# Reading a nanobody interface with a Weeksellaceae oxidoreductase

An aspartate sits on a loop in this binding site, offering its negative charge amid tyrosines and lysines. It belongs to our target, an oxidoreductase molybdopterin-binding domain-containing protein from Weeksellaceae. The binder is a nanobody.

Target sequence: MKKIQILIFLFVFSSAFSQSDFKLKVSGDVLHPLEFTLSDLSKLKHKNASLKDKDGNTHIYSGIALQDILLKAGVPSGKELHGENLSKYLLVKCTDGYQVLFSLAELDPSIADKNIIIADSVDGKPLPDAKGPLRIVAEGEKKPARSPYQVAALVIGKINK

Starting nanobody: EVQLVESGGGLVQPGRSLTLSCAASGFTSRIASMGWYRQAPGKQRELVAAIASSIIKYADSVKGRFTISRDNAKNSIYLQMNSLRPEDTALYYCAARDFNTDERYWGQGTQVTVSS

Modelled complex:
Amino acid sequence: MKKIQILIFLFVFSSAFSQSDFKLKVSGDVLHPLEFTLSDLSKLKHKNASLKDKDGNTHIYSGIALQDILLKAGVPSGKELHGENLSKYLLVKCTDGYQVLFSLAELDPSIADKNIIIADSVDGKPLPDAKGPLRIVAEGEKKPARSPYQVAALVIGKINK
Amino acid sequence: EVQLVESGGGLVQPGRSLTLSCAASGFTSRIASMGWYRQAPGKQRELVAAIASSIIKYADSVKGRFTISRDNAKNSIYLQMNSLRPEDTALYYCAARDFNTDERYWGQGTQVTVSS
């Protein structure tokens, strides 16, 4: 009886915090600033990307192509991605202040053949609380330094002279 | 083995100060970020303050009262907590992000109790 109560209590705390309060913010040089709940993201088209973790094993992440998020925010793509738009970037911000950067060009399938997603699951399960709820997975890089966990915001900027 | 060891917790009266320390050891690569989190009874663990490179983040509830600092030579961070309030009562955890593996590590926590 006491073990069942403890288990239920721990499960409720973990589930409620992870699911109820999180929002991914998309802002900066965009036509349509956006905020996504985890439920909002779960409804978008998902694709897979693999990443080798510290255990030496490859894990399959599932999530949204990062460019698909940017398209919803009205970020230039395809034929519009020329001239001054080529100097634009995505800054990925994590909850602890860690940041990484992608050019718009490397995210665009009309320019680069890269698979970069914002993932909400790994090996068919939600991300662990320590790393979740969202992780960037930049497939094919030698180190996962640009595949950070606990993503909080996506900010579009432009390099000016 | 990676270890994070917190110290400096205790019982204090409202309006007083405490300094928390966290020493990291056993990392085989650089530490990408370190930070302080806290968990009050019946609540979820929340970010208090963190340092990643030159970026410092604070929770809104502690801005102006708490200051995080880092000693890179010692792989240590500190949290100067001024003007403590009963609402700051929590178990305070140190956390670190490994630069190469992107793994998150936690300490066991140090208790801060602010009794009015």

Every structure and binding effect here is computed, and none is measured. Numbering is sequential along each chain, with no antibody scheme applied.

The aspartate is target Asp96. At the start, the binder meets it with all three recognition loops: Ser33 in CDR1, Ala50 in CDR2, and Arg97 and Arg104 in CDR3. Each step edits the running best and is compared with it, and only improvements carry forward.

## CDR3 and the neighboring CDR2

Step 1. What does I55Y+R104Q do, with a ring added in CDR2 and a charge removed in CDR3?

Prediction: Computed binding goes down sharply. Binder Ile55 rests against target Gln99, while binder Arg104 forms a salt bridge with target Asp96 and hydrogen bonds with target Tyr149 and Gln150. The variant cannot be placed reliably, and either edit could be responsible.

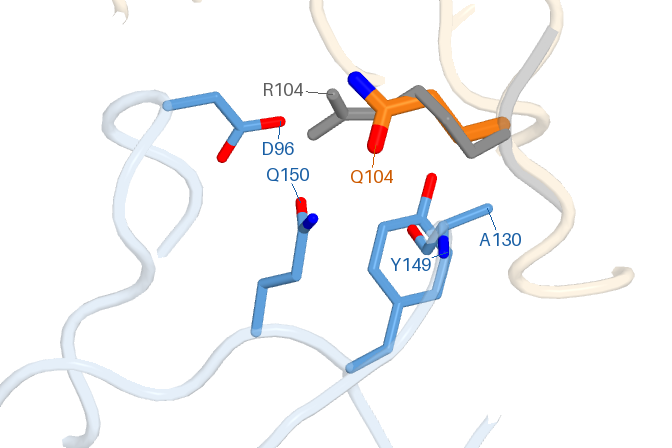
R104Q overlaid on the earlier pose, with the old side chain gray, the new one orange, and target Asp96, Tyr149 and Gln150 blue. Here and below, any dashes link polar atoms that lie close in one sampled model; the description keeps to bonds found in a majority of the models.

Step 2. How does F99E fare, trading a CDR3 ring for an acid?

Prediction: It is predicted to bind much more tightly and becomes the running best. Both side chains only graze target Tyr98 and Ala145, and binder Arg104 loses its salt bridge to target Asp96, so the contacts do not explain the gain. Perhaps an acid suits this lysine-rich site better than a poorly packed ring.

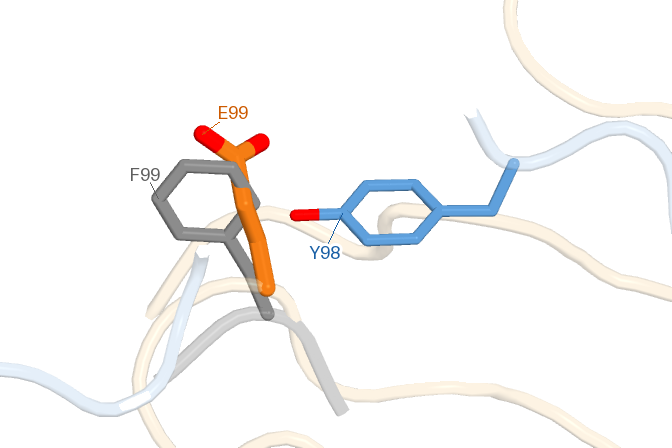
F99E beside target Tyr98.

Step 3. What follows from D102P+E103D, a proline and a shorter acid in CDR3?

Prediction: The predicted effect is strongly negative. In the running best, binder Asp102 pairs with target Arg135 and hydrogen-bonds to the backbone of target Tyr149, while binder Glu103 pairs with target Lys131. No dependable complex emerges. Proline may constrain the loop, or the shorter acid may fall short of its partner.

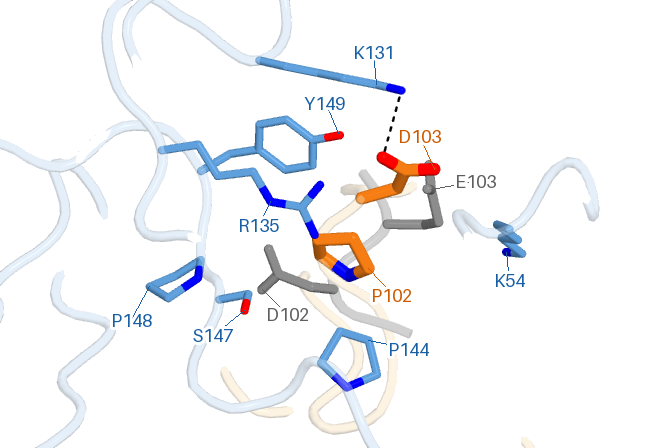
D102P+E103D near target Lys54, Lys131, Arg135 and Tyr149.

Step 4. And A50V+D102Y, which enlarges side chains in CDR2 and CDR3?

Prediction: The pair is computed to be highly unfavorable. Binder Ala50 lies against target Asp96, where valine might crowd, and tyrosine lacks the charge that binder Asp102 offers target Arg135. With the variant's position uncertain, both explanations are inferences.

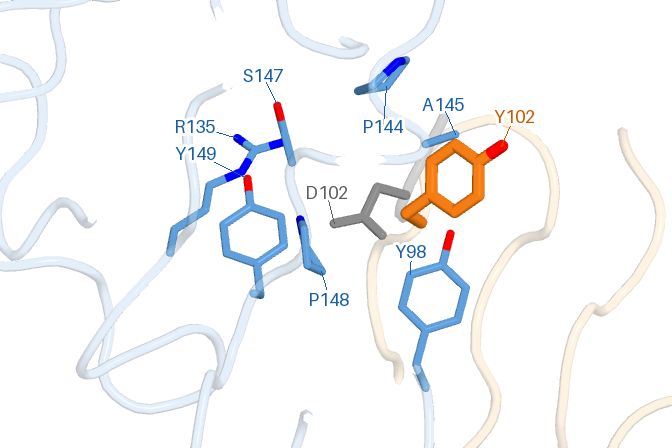
D102Y with target Tyr98, Arg135 and Tyr149.

## CDR3 between target Asp96 and Lys143

Step 5. What happens when R97V puts a short, nonpolar side chain in CDR3?

Prediction: The variant is predicted to bind far more weakly. Binder Arg97 forms a salt bridge with target Asp96, lies against target Tyr98 and Tyr149, and hydrogen-bonds to the latter's backbone. Valine has neither the reach nor the polar groups, which probably explains why no clear binding mode remains.

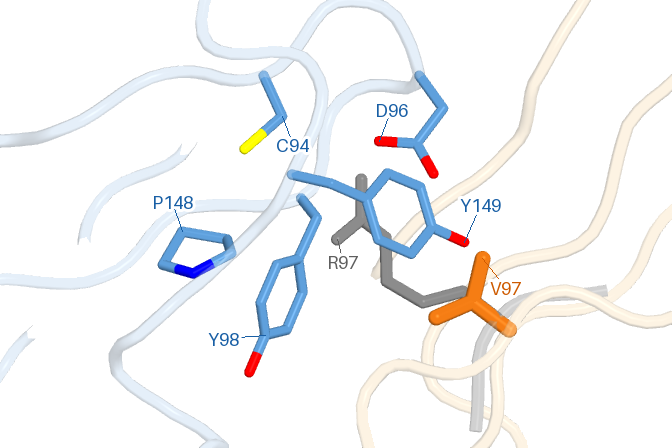
R97V overlaid on the earlier pose, with target Asp96, Tyr98 and Tyr149.

Step 6. Which way does N100R go, adding a positive charge further along CDR3?

Prediction: Computed binding goes down. Both the old asparagine and the new arginine press against target Lys143. The contact persists but now brings like charges together, a plausible source of the penalty.

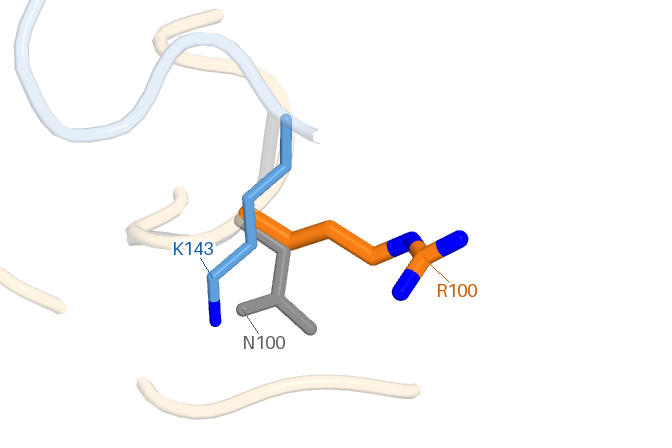
N100R beside target Lys143.

Step 7. What about R97Y+Y105M, adding one ring to CDR3 and removing another?

Prediction: The predicted effect is large and negative, with no trustworthy placement. Tyrosine cannot reproduce the salt bridge from binder Arg97 to target Asp96, and methionine lacks the hydroxyl of binder Tyr105, which hydrogen-bonds to target Lys54. The two costs cannot be separated.

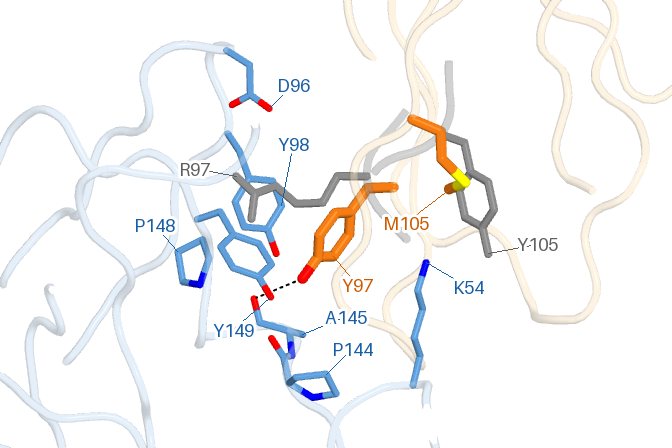
R97Y+Y105M among target Lys54, Asp96, Tyr98 and Tyr149.

Step 8. What comes of N100E+T101I, an acid and a hydrophobic neighbor in CDR3?

Prediction: Computed binding goes up greatly, and both edits join the running best. Binder Glu100 keeps the contact with target Lys143 and adds a salt bridge. Where binder Thr101 only brushes target Arg135 and Pro144, isoleucine settles against target Lys54.

The neighbors adjust too. Binder Glu99 now rests on target Tyr98, and binder Asp102 leaves target Pro148 and Tyr149 for target Asp53 and a backbone hydrogen bond to target Lys131. Charge pairing at binder position 100 fits step 6, but the credit belongs to both edits together.

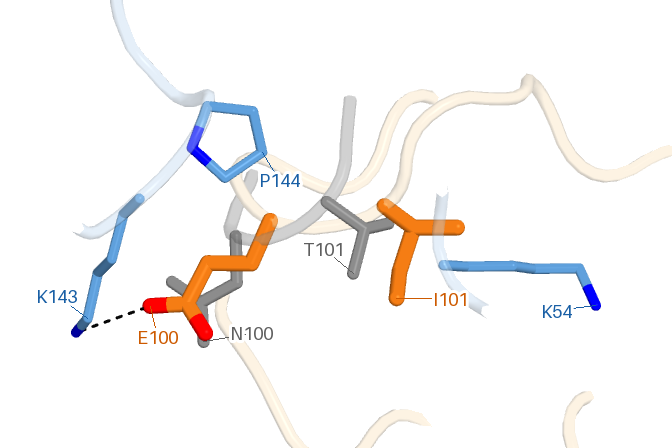
N100E+T101I with target Lys54, Lys143 and Pro144.

## Around the target's Asp96 loop

Step 9. How does CDR2 respond to the smaller residues of S53G+K57V?

Prediction: The pair is computed to be favorable and is carried forward. Binder position 53 has no lasting target contact before or after. Binder Lys57 lies against target Gly97, whereas valine just skims target Thr95, Asp96 and Gly97. Elsewhere, binder Asp102 loses a salt bridge to target Lys131, and binder Glu103 stops packing against target Lys54. These contacts leave the gain unexplained.

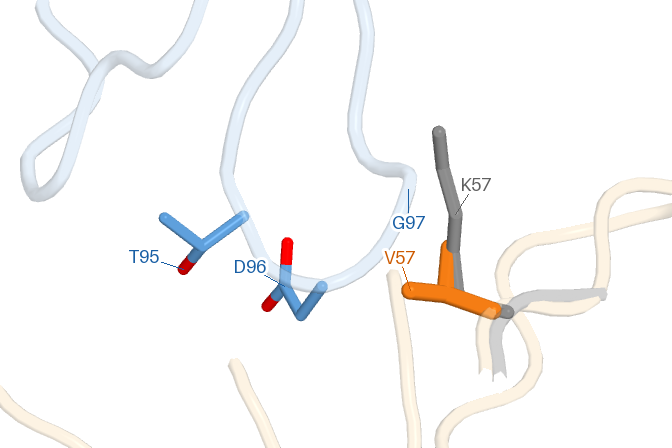
K57V near target Thr95, Asp96 and Gly97.

Step 10. What does R97K do, exchanging one basic CDR3 residue for another?

Prediction: It is predicted to bind much more weakly. Lysine keeps the salt bridge to target Asp96 and the packing against target Tyr149. It loses arginine's contacts with target Cys94 and Tyr98 and the hydrogen bond to the target Tyr149 backbone, and packing shifts along CDR2 and CDR3. Charge alone seems insufficient: arginine's flat guanidinium group can also pack broadly and donate hydrogen bonds in several directions.

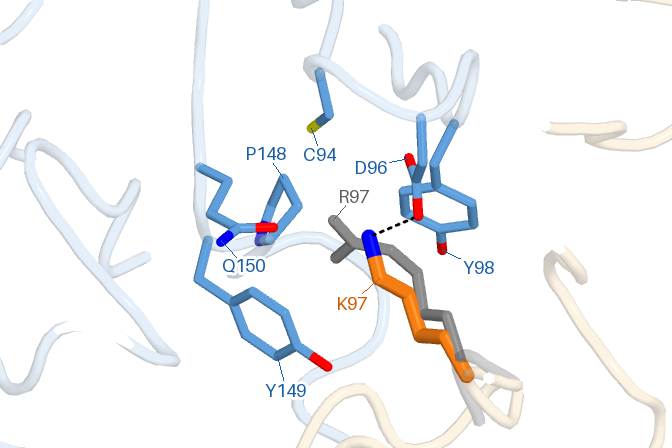
R97K with target Cys94, Asp96, Tyr98 and Tyr149.

Step 11. Where does A32Y+S33K lead, with a ring and a base in CDR1?

Prediction: Computed binding drops steeply. Binder Ala32 sits against target Tyr98, and binder Ser33 hydrogen-bonds to target Asp96. Although lysine could in principle pair with that acid, the variant finds no convincing fit, suggesting too little room for one or both replacements.

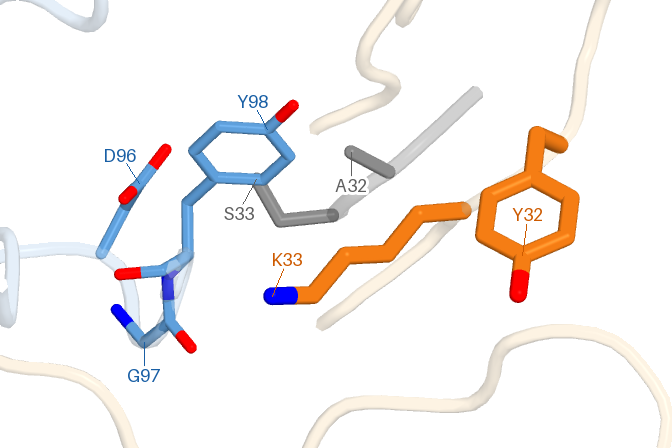
A32Y+S33K beside target Asp96, Gly97 and Tyr98.

Step 12. What if S33K+R97E places a base in CDR1 and an acid in CDR3?

Prediction: This is computed to be strongly unfavorable, and the complex is poorly defined. Binder Ser33 and Arg97 both engage target Asp96 in the running best. Glutamate would probably repel it, and lysine may add crowding of its own.

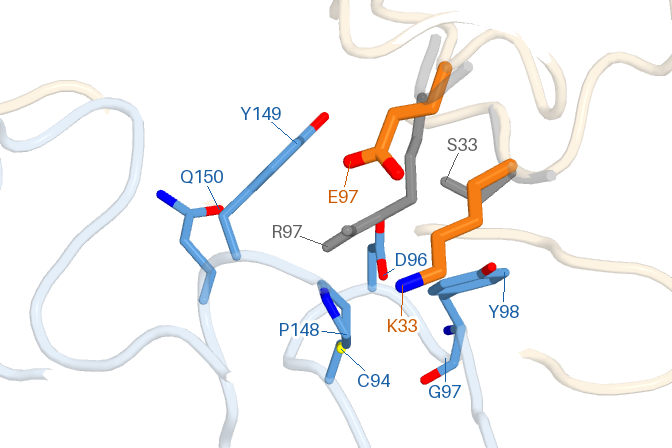
S33K+R97E overlaid on the earlier pose, with target Asp96, Tyr98 and Tyr149.

## Target Asp96 and the flanking lysines

Step 13. How does S33Y+E103R turn out, combining a CDR1 ring with a CDR3 charge reversal?

Prediction: It is predicted to bind far more weakly. Tyrosine may not fit where binder Ser33 meets target Asp96. Binder Glu103 by now pairs with target Lys54, which arginine would tend to repel. There is no reliable structure to distinguish these possibilities.

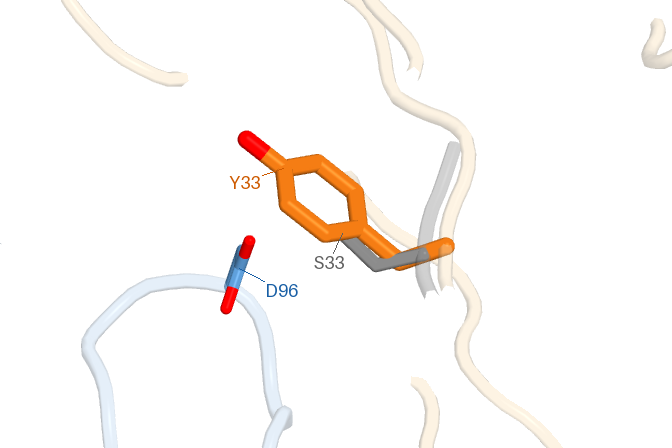
S33Y overlaid on the earlier pose, beside target Asp96.

Step 14. What results from E100N+R104Q, turning two CDR3 charges into amides?

Prediction: The predicted effect is negative. Binder Asn100 still touches target Lys143, but without the salt bridge. Binder Gln104 stays against target Tyr149, yet lacks arginine's hydrogen bond to target Gln150 and its salt bridge to target Asp96, which the running best has regained. New contacts, including a hydrogen bond from binder Tyr37 to target Gln150, apparently do not compensate.

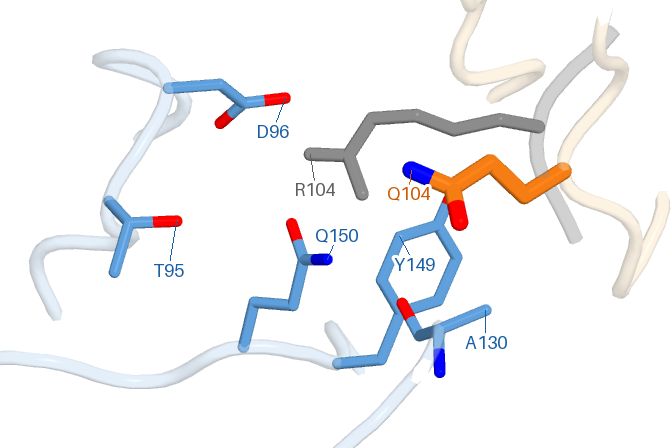
R104Q with target Asp96, Tyr149 and Gln150.

Step 15. And R97S+D102E, shortening one CDR3 side chain and lengthening another?

Prediction: Computed binding falls a long way, leaving no credible arrangement. Serine seems too small to span target Asp96 and the tyrosines as binder Arg97 does. Lengthening binder Asp102 may also disturb its fit against target Asp53 and Lys131.

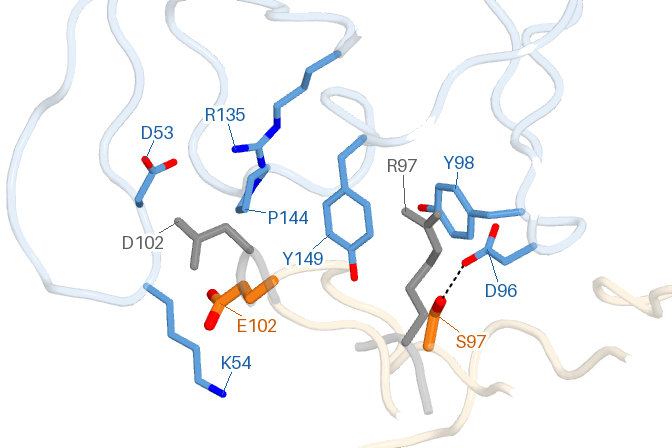
R97S+D102E among target Asp53, Asp96, Tyr98 and Tyr149.

## The whole interface

The best design overall comes from step 9. It carries S53G+K57V+F99E+N100E+T101I, has a confidently modelled interface, and is predicted to bind much more tightly than the start.

Final nanobody: EVQLVESGGGLVQPGRSLTLSCAASGFTSRIASMGWYRQAPGKQRELVAAIAGSIIVYADSVKGRFTISRDNAKNSIYLQMNSLRPEDTALYYCAARDEEIDERYWGQGTQVTVSS

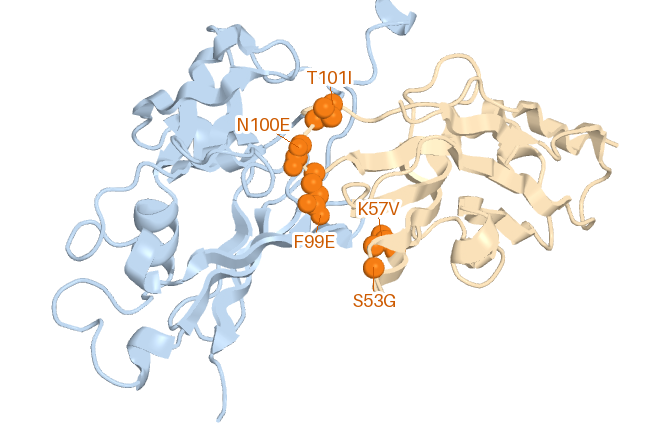
The final complex, with the target pale blue, the binder pale orange, and side chains that differ from the start as orange spheres.

What does this target want from a binder? Most clearly, the predictions favor arginine at binder position 97, pairing with target Asp96 while lying against target Cys94, Tyr98 and Tyr149. On evidence from paired edits only, they also favor keeping binder Ala32, Ser33 and Ala50 small and retaining binder Asp102 and Arg104.

Elsewhere in CDR3, they favor glutamate over phenylalanine at position 99. Paired edits also point to acids facing the lysines, with binder Glu100 at target Lys143 and binder Glu103 at target Lys54, where the hydrophobic binder Ile101 packs as well. Binder Gly53 and Val57 are favored together, for unclear reasons.

The predictions argue against replacing binder Arg97, even with lysine, against bulk in the small positions around target Asp96, and against positive charges facing the target's lysines.